# Fitting a nanobody to a Streptomyces Ig-like domain-containing protein

An arginine projects from a helix of the target, an Ig-like domain-containing protein from Streptomyces, offering both a charged tip and a long, greasy stem. We follow a 114-residue nanobody as side chains around this site are swapped. Every structure and outcome here is a computed prediction, not a laboratory measurement.

Target sequence: MLLLLELAAHTLTDLVVWVGGKALDRSLSARRVAAFRRGETVRLRCRYRLGAQAPAMRRGTLALSRSGAELRPGGGSAGVRLAGPVSAVSGGGRGGTSLSCTAVPEGGGGTPVEVLLTTWDVELVRLVAGTVSGRR

Starting nanobody: QVQLVESGGGLVQAGGSLRLSCAASGSISSIDYGGWYRQAPGKQRELVAAILGGTILKYADSVKGRFTLSRDNAKNTVYLQMNSLKPEDTAVYYCNVLADGDYWGQGTQVTVSS

Backbone model:
Amino acid sequence: MLLLLELAAHTLTDLVVWVGGKALDRSLSARRVAAFRRGETVRLRCRYRLGAQAPAMRRGTLALSRSGAELRPGGGSAGVRLAGPVSAVSGGGRGGTSLSCTAVPEGGGGTPVEVLLTTWDVELVRLVAGTVSGRR
Amino acid sequence: QVQLVESGGGLVQAGGSLRLSCAASGSISSIDYGGWYRQAPGKQRELVAAILGGTILKYADSVKGRFTLSRDNAKNTVYLQMNSLKPEDTAVYYCNVLADGDYWGQGTQVTVSS
Repeated sequence: MLLLLELAAHTLTDLVVWVGGKALDRSLSARRVAAFRRGETVRLRCRYRLGAQAPAMRRGTLALSRSGAELRPGGGSAGVRLAGPVSAVSGGGRGGTSLSCTAVPEGGGGTPVEVLLTTWDVELVRLVAGTVSGRR
Repeated sequence: QVQLVESGGGLVQAGGSLRLSCAASGSISSIDYGGWYRQAPGKQRELVAAILGGTILKYADSVKGRFTLSRDNAKNTVYLQMNSLKPEDTAVYYCNVLADGDYWGQGTQVTVSS
């Protein structure tokens, strides 16, 4: 009986966390979209892979503003501008939404980058894609 | 200015099919994002399906398995194939496209009779 109750509790807890996580994601995403529309810079924690051969994703911050999108490695490093075209690498996994685009350093050129956003909200993903592409 | 033109709506019996098309009236750049939204009387607009690049982002739970979103890159056109239509699908359907700008269509009525 105790083991069955523990298994049932685990199952219910997993379901509540999963459903609650999506509801929280939608709520936070709506706030971020609204902040952007008010002209604020919106910062999203992300993971990224810079270059086709990078072995693992690193942690970073994506800064969105009316002037464009910057990927900032680490906490306080100088950012690199992102540019389109933007494509989703995979839709809606448990880790979020992964996007493919281009990192454009100040010296020119472009490097492929994959950015994993911890969101499943289509409106926030659309905002990110539009900001990266320079579409306003 | 460039406008999106939806077509393919109309009146259909439950169980029937319709195909919505969304194309620009003029020249636009390649489409990054394509989405279909719907609004029934007295309800808020809801997302039906969305595609980014070549990858489906989402189908609303109420349409999964019945609706298929696709795009034709050569024609810069976004399509919504709607099969097994139900009266609950009755709404005005709007297309949204993100390309060199953020474009919305005027909407096309879909009415599903029982």

Numbering runs sequentially along each chain, not by an antibody scheme, and all swaps are in the binder.

The arginine is target R126. At the start, binder D102 forms a salt bridge with it, N96 hydrogen-bonds to it, and Y33 lies against it. Nearby, target V122 is surrounded by binder Y33, L47, L57 and K58. The binder's CDR2 loop meets the target strand around A88, while CDR1 and CDR3 reach target R135.

## Round 1: G53F and L57F

With G53F and L57F, the binder is predicted to bind more weakly than the starting design. In CDR2, G53 only grazes target V86 and S87, and L57 rests on target V122. The variant cannot be placed reliably; perhaps there is too little room for one or both rings.

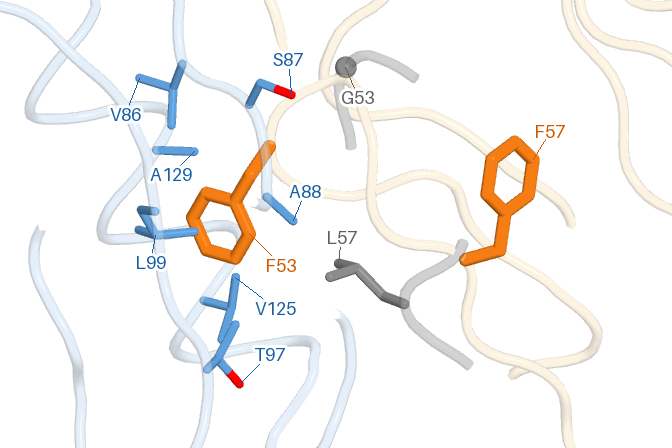
G53F and L57F overlaid on the earlier pose near target V86, S87 and V125, with old side chains gray, new ones orange and target residues blue. Each close-up shows one of several predicted models, with close polar atoms joined by dashes; a bond that most other predictions lack is treated as absent in the text.

## Round 2: A50V, G54L and I56P

Here A50V, G54L and I56P lower predicted binding. Binder A50 and G54 just brush target V122 and S87, respectively, and I56 has no steady partner. The variant's placement is uncertain. With so little contact at stake, the cause may be CDR2's shape, since losing glycine and adding proline both restrict a backbone.

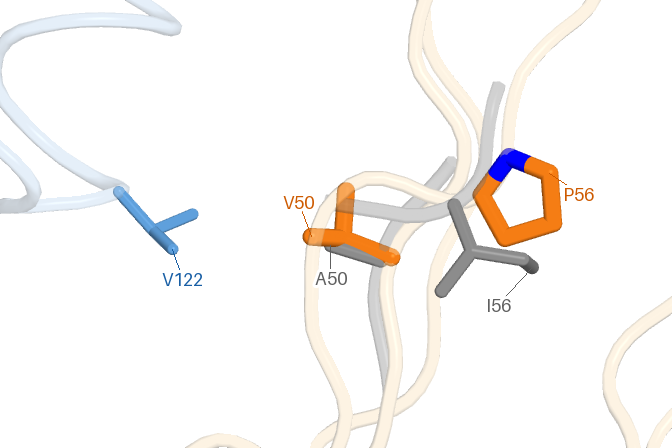
A50V and I56P, shown with target V122.

## Round 3: S29F, L98P and D102S

The S29F, L98P and D102S variant shows a loss in computed affinity. Binder S29 hydrogen-bonds to target R135, L98 leans on that arginine, and D102 pairs with target R126. No clear pose emerges afterward. Phenylalanine lacks serine's hydroxyl and serine lacks aspartate's charge, so the hold on both arginines plausibly suffers.

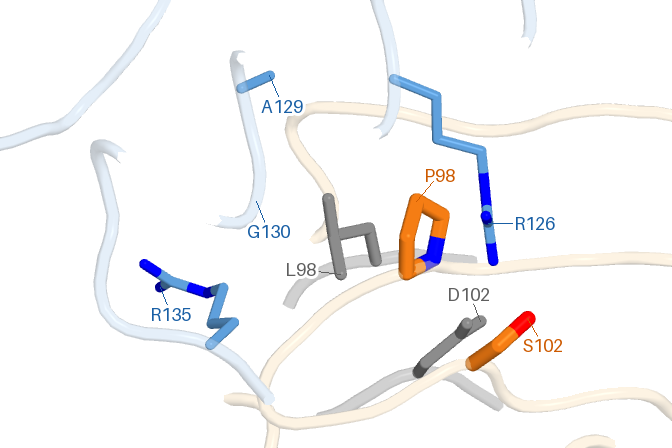
L98P and D102S overlaid on the earlier pose, with target R126 and R135.

## Round 4: D32M, Y33W and G53S

For D32M, Y33W and G53S, predicted binding is up. In CDR1, D32 gives up a hydrogen bond to target S133 and a salt bridge with R135, and M32 instead nestles against target A129 and S133. Binder W33 keeps tyrosine's contacts with target V122 and R126, using a larger ring. In CDR2, S53 hydrogen-bonds to the backbone of target V86 and lies against S87. Framework Y37 also gains packing with target E123.

Better surface coverage may outweigh the lost polar contacts, though no single swap can take the credit. All three carry forward into the best design so far.

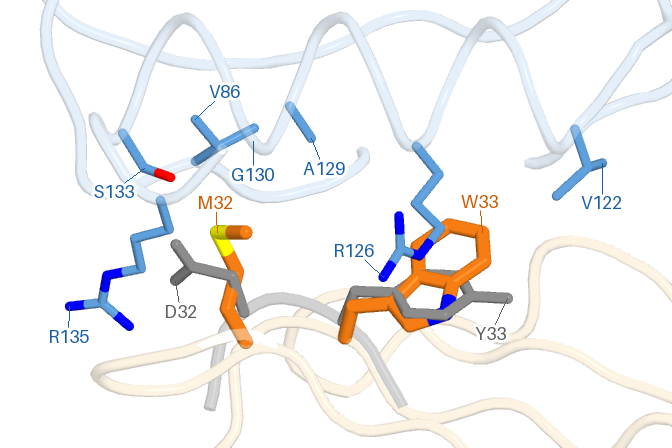
D32M and Y33W with target V122, R126, A129 and S133.

## Round 5: L57V, K58R and D102S

Given L57V, K58R and D102S, the variant is expected to fall far short of the best design so far. Binder L57 sits lightly between the target's strand and helix, K58 lies along target V122, and D102 bridges to target R126. No dependable pose remains. Losing the salt bridge is a likely cost, although the CDR2 swaps may contribute.

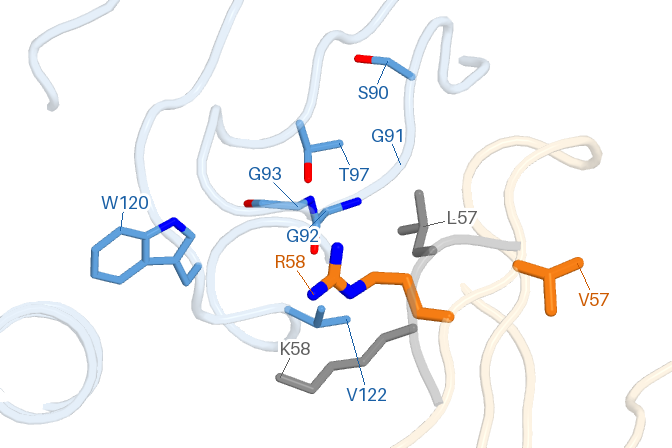
K58R and L57V overlaid on the earlier pose, with target G91, W120 and V122.

## Round 6: A99E and D102N

With A99E and D102N, the binder is predicted to bind more weakly than the best design so far. In CDR3, E99 retains alanine's backbone hydrogen bond to target R135, while N102 reduces the salt bridge with target R126 to a hydrogen bond. Binder M32 gains contact with target V86. Asparagine resembles aspartate in shape but is neutral, which suggests that charge matters here, though A99E could share the blame.

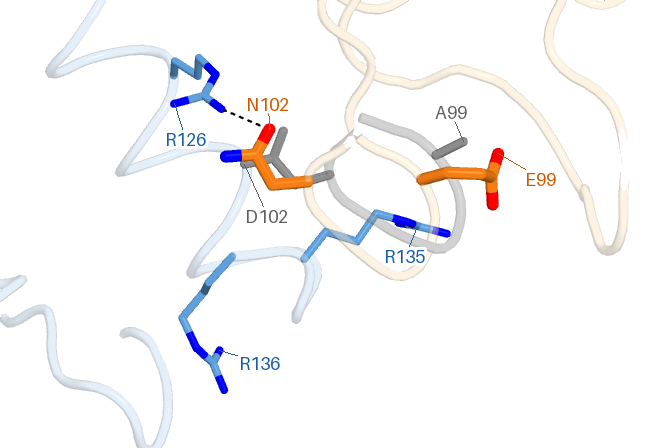
D102N and A99E with target R126, R135 and R136.

## Round 7: M32T, S53W and L98E

Here M32T, S53W and L98E sharply lower modelled binding. Beforehand, binder M32 covers target A129 and S133, S53 bonds to the target backbone, and L98 rests against target R126. The variant has no trustworthy placement. Threonine may reach too little, tryptophan may crowd the strand, and glutamate may pack less well than leucine.

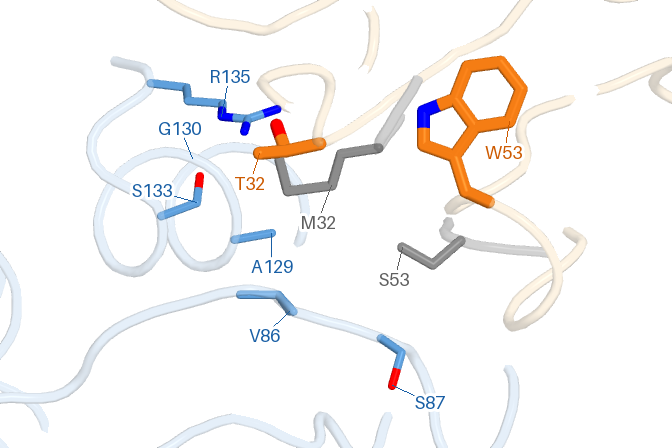
M32T and S53W overlaid on the earlier pose, with target V86, S87, A129 and S133.

## Round 8: M32I, L98Q and A99H

The M32I, L98Q and A99H variant shows a large loss in predicted affinity. Binder M32 and L98 both lie against the target helix, and A99 bonds through its backbone to target R135. The new contacts are unresolved. Isoleucine is hydrophobic but branches near the backbone, so it may fit less well than flexible methionine; either CDR3 swap could also hurt.

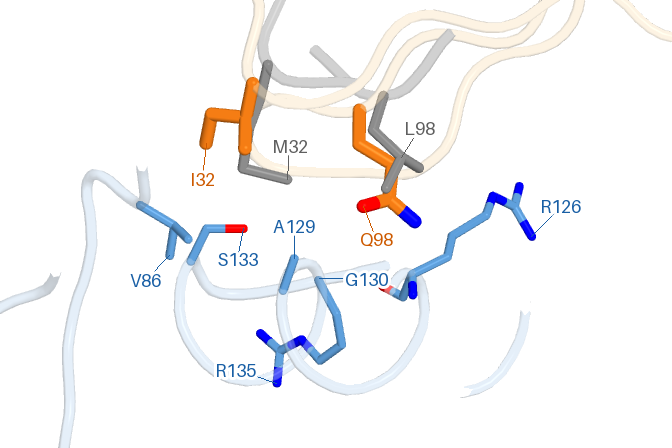
M32I and L98Q with target R126, A129, G130 and S133.

## Round 9: L57E and K58A

For L57E and K58A, computed binding is far down. Binder L57 skims an uncharged patch that includes target A88, G91 and V125, while K58 flanks target V122. The variant finds no convincing pose. Burying glutamate in that patch would probably be costly, and alanine removes most of the side chain beside V122.

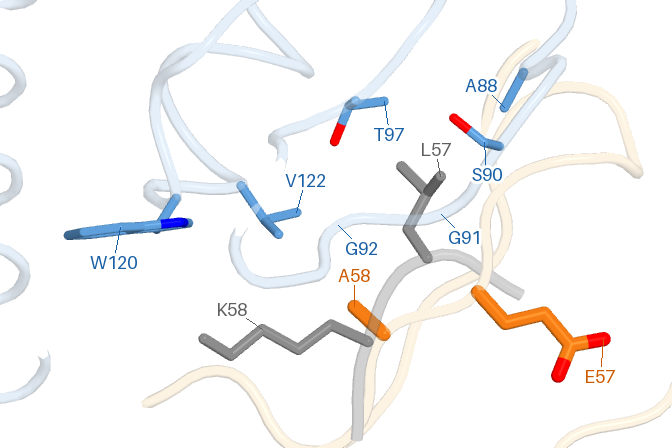
L57E and K58A overlaid on the earlier pose, with target A88, G91 and V122.

## Round 10: L57V and N96R

Given L57V and N96R, the variant is expected to fall short of the best design so far. It adopts a different pose: binder V57 leaves leucine's patch for target P105, and R96 trades asparagine's hydrogen bond to target R126 for a salt bridge with target E106. Repulsion from R126 might drive the move. A new salt bridge need not mean a better interface.

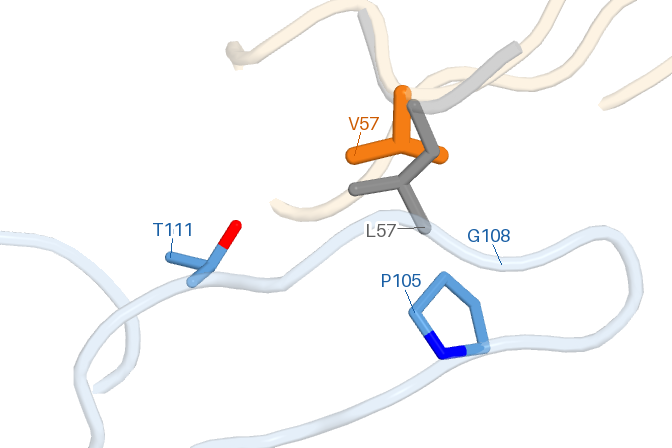
L57V with target P105, G108 and T111, the old binder overlaid on the new pose.

## Round 11: M32E and K58I

With M32E and K58I, the binder is predicted to bind far more weakly than the best design so far. Binder M32 contacts target A129 and S133, and K58 contacts target V122, but their replacements cannot be located confidently. Glutamate may suit methionine's spot poorly, although the starting design accommodates aspartate there. Branched isoleucine may also fit awkwardly.

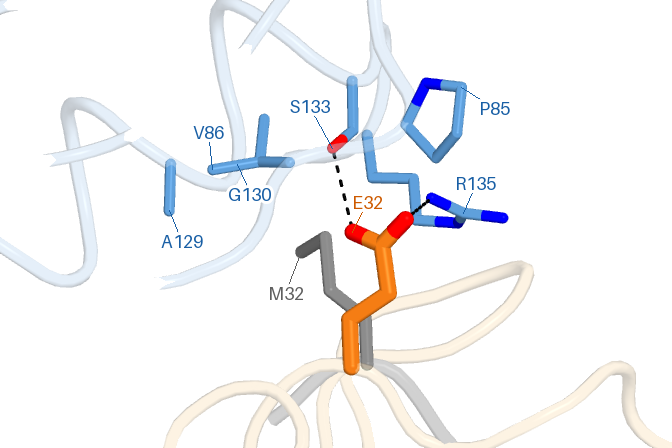
M32E with target V86, A129, S133 and R135.

## Round 12: S53K, L57F and N96L

Here S53K, L57F and N96L greatly lower predicted binding. Binder S53 and N96 supply hydrogen bonds to target V86 and R126, respectively, while L57 makes only glancing contacts. No reliable complex emerges. Leucine's side chain cannot replace asparagine's bond, and the larger CDR2 residues may crowd the strand.

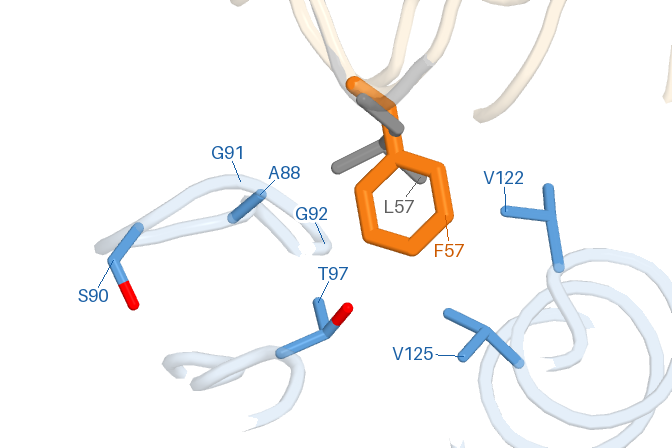
L57F overlaid on the earlier pose, with target A88, G91, V122 and V125.

## Round 13: L98E, A99I and D102E

The L98E, A99I and D102E variant shows a loss in modelled affinity. In CDR3, L98 and D102 engage target R126, and A99 bonds to target R135. The variant's pose is unclear. More negative charge near arginines sounds attractive, but leucine's packing and aspartate's shorter reach may matter more.

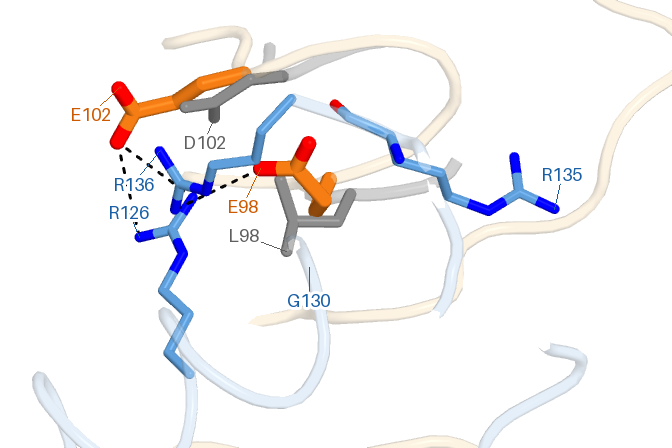
L98E and D102E with target R126, G130 and R135.

## Round 14: N96K and A99S

For N96K and A99S, predicted binding is steeply down. The variant cannot be positioned with confidence. Serine could in principle keep A99's backbone bond to target R135, but lysine puts a positive charge where N96 hydrogen-bonds to target R126. As in round 10, repulsion is a reasonable inference.

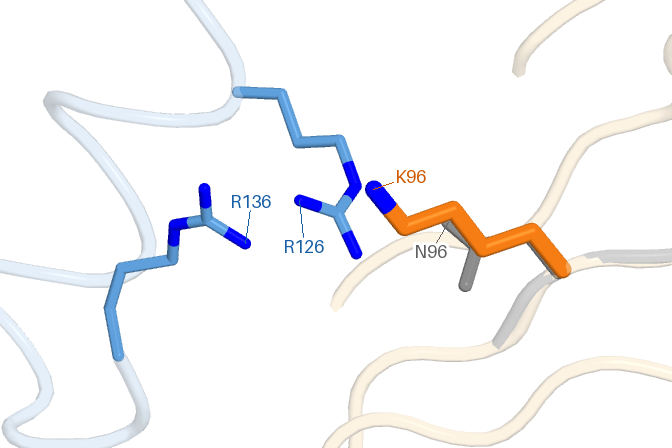
N96K overlaid on the earlier pose, with target R126 and R136.

## Round 15: S29D, T55V and K58E

Given S29D, T55V and K58E, the variant is expected to surpass the best design so far. Binder S29, by now only grazing target R135, becomes an aspartate that forms a salt bridge with it. V55 loses threonine's hydrogen bond to the backbone of target A88 but rests on both A88 and S90.

Binder E58 still lies against target V122, suggesting that the side chain's carbon stem supplies this contact. Reversing the charge may also help, since K58 sits near target R26 in the starting design. The three effects cannot be separated, and all three swaps carry forward.

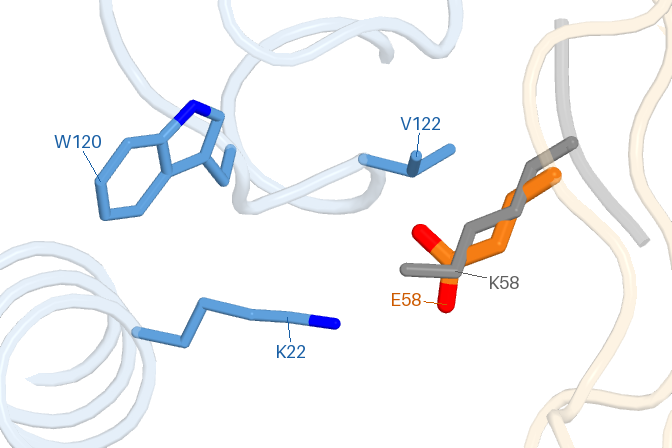
K58E with target K22, W120 and V122.

## Round 16: S53K, V55Y and G101Q

With S53K, V55Y and G101Q, the binder is predicted to bind much more weakly than the best design so far. Binder S53 and V55 sit against the target's V86 to S90 stretch, while G101 in CDR3 has no lasting contact. The variant lacks a credible pose. Crowding at the strand would fit the earlier losses with large residues at binder position 53.

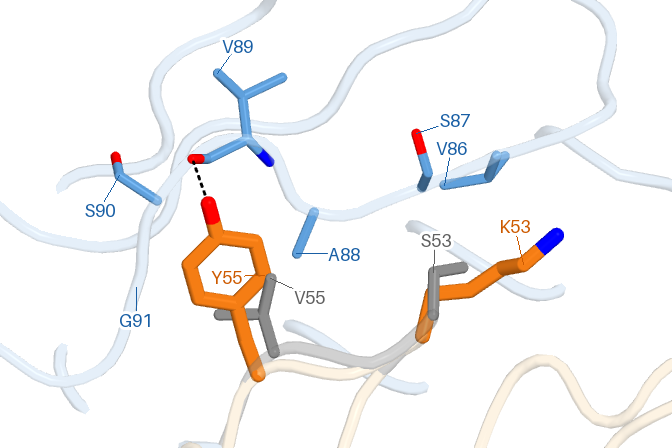
V55Y and S53K with target V86, S87, A88 and S90.

## Round 17: G54E and A99N

Here G54E and A99N raise predicted binding, and both are kept. Binder position 54 has no steady target contact before or after. At binder position 99, the backbone hydrogen bond moves from target R135 to S133. Meanwhile, binder S53 shifts its hydrogen bond from the backbone of target V86 to that of A88, and V55 gains contact with target G91. The loops may settle differently, but the contacts do not clearly explain the gain.

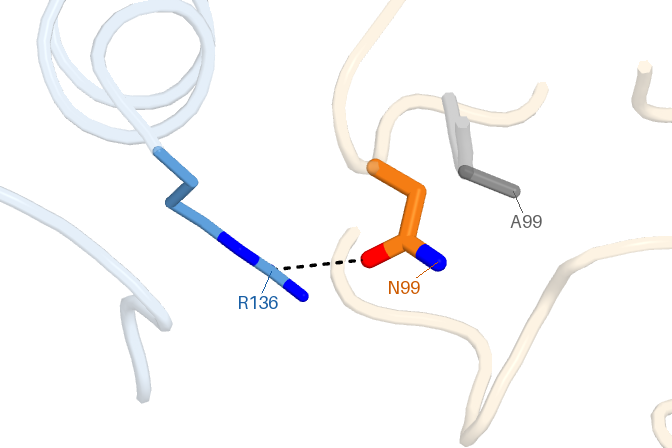
A99N with target R136.

## The resulting design

The best design overall combines S29D, D32M, Y33W, G53S, G54E, T55V, K58E and A99N. It is predicted to bind far better than the start, with a confidently modelled interface.

Final sequence: QVQLVESGGGLVQAGGSLRLSCAASGSIDSIMWGGWYRQAPGKQRELVAAILSEVILEYADSVKGRFTLSRDNAKNTVYLQMNSLKPEDTAVYYCNVLNDGDYWGQGTQVTVSS

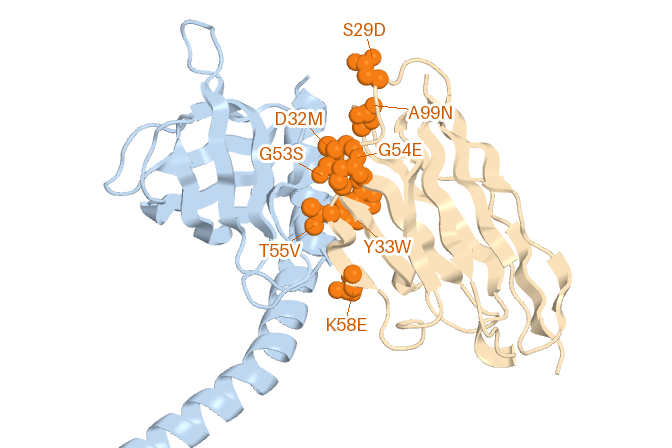
The whole final complex, with the target pale blue, the binder pale orange and side chains that differ from the start as orange spheres.

## What this target wants

The predictions favor surrounding target R126 with aspartate at binder position 102, a neutral hydrogen-bonding asparagine at 96, and an aromatic ring at 33. Target V122 takes packing from binder W33, L47, L57 and E58, while binder Y37 hydrogen-bonds to target E123. Farther along the helix, the favored side chains are nonpolar: binder M32 against target A129 and S133, and binder L98 against target G130.

Along the target strand, the predictions favor binder L52 beside a small polar residue at 53 and compact valine at 55. Binder position 99 contributes through its backbone. An acid at 29 may help, though its salt bridge with target R135 is not among the final contacts.

Because every round changes several residues, the warnings are inferences. The predictions favor avoiding positive charge at binder position 96, replacement of D102 or L98, bulk at 53 and 55, and larger, smaller or charged substitutes for L57.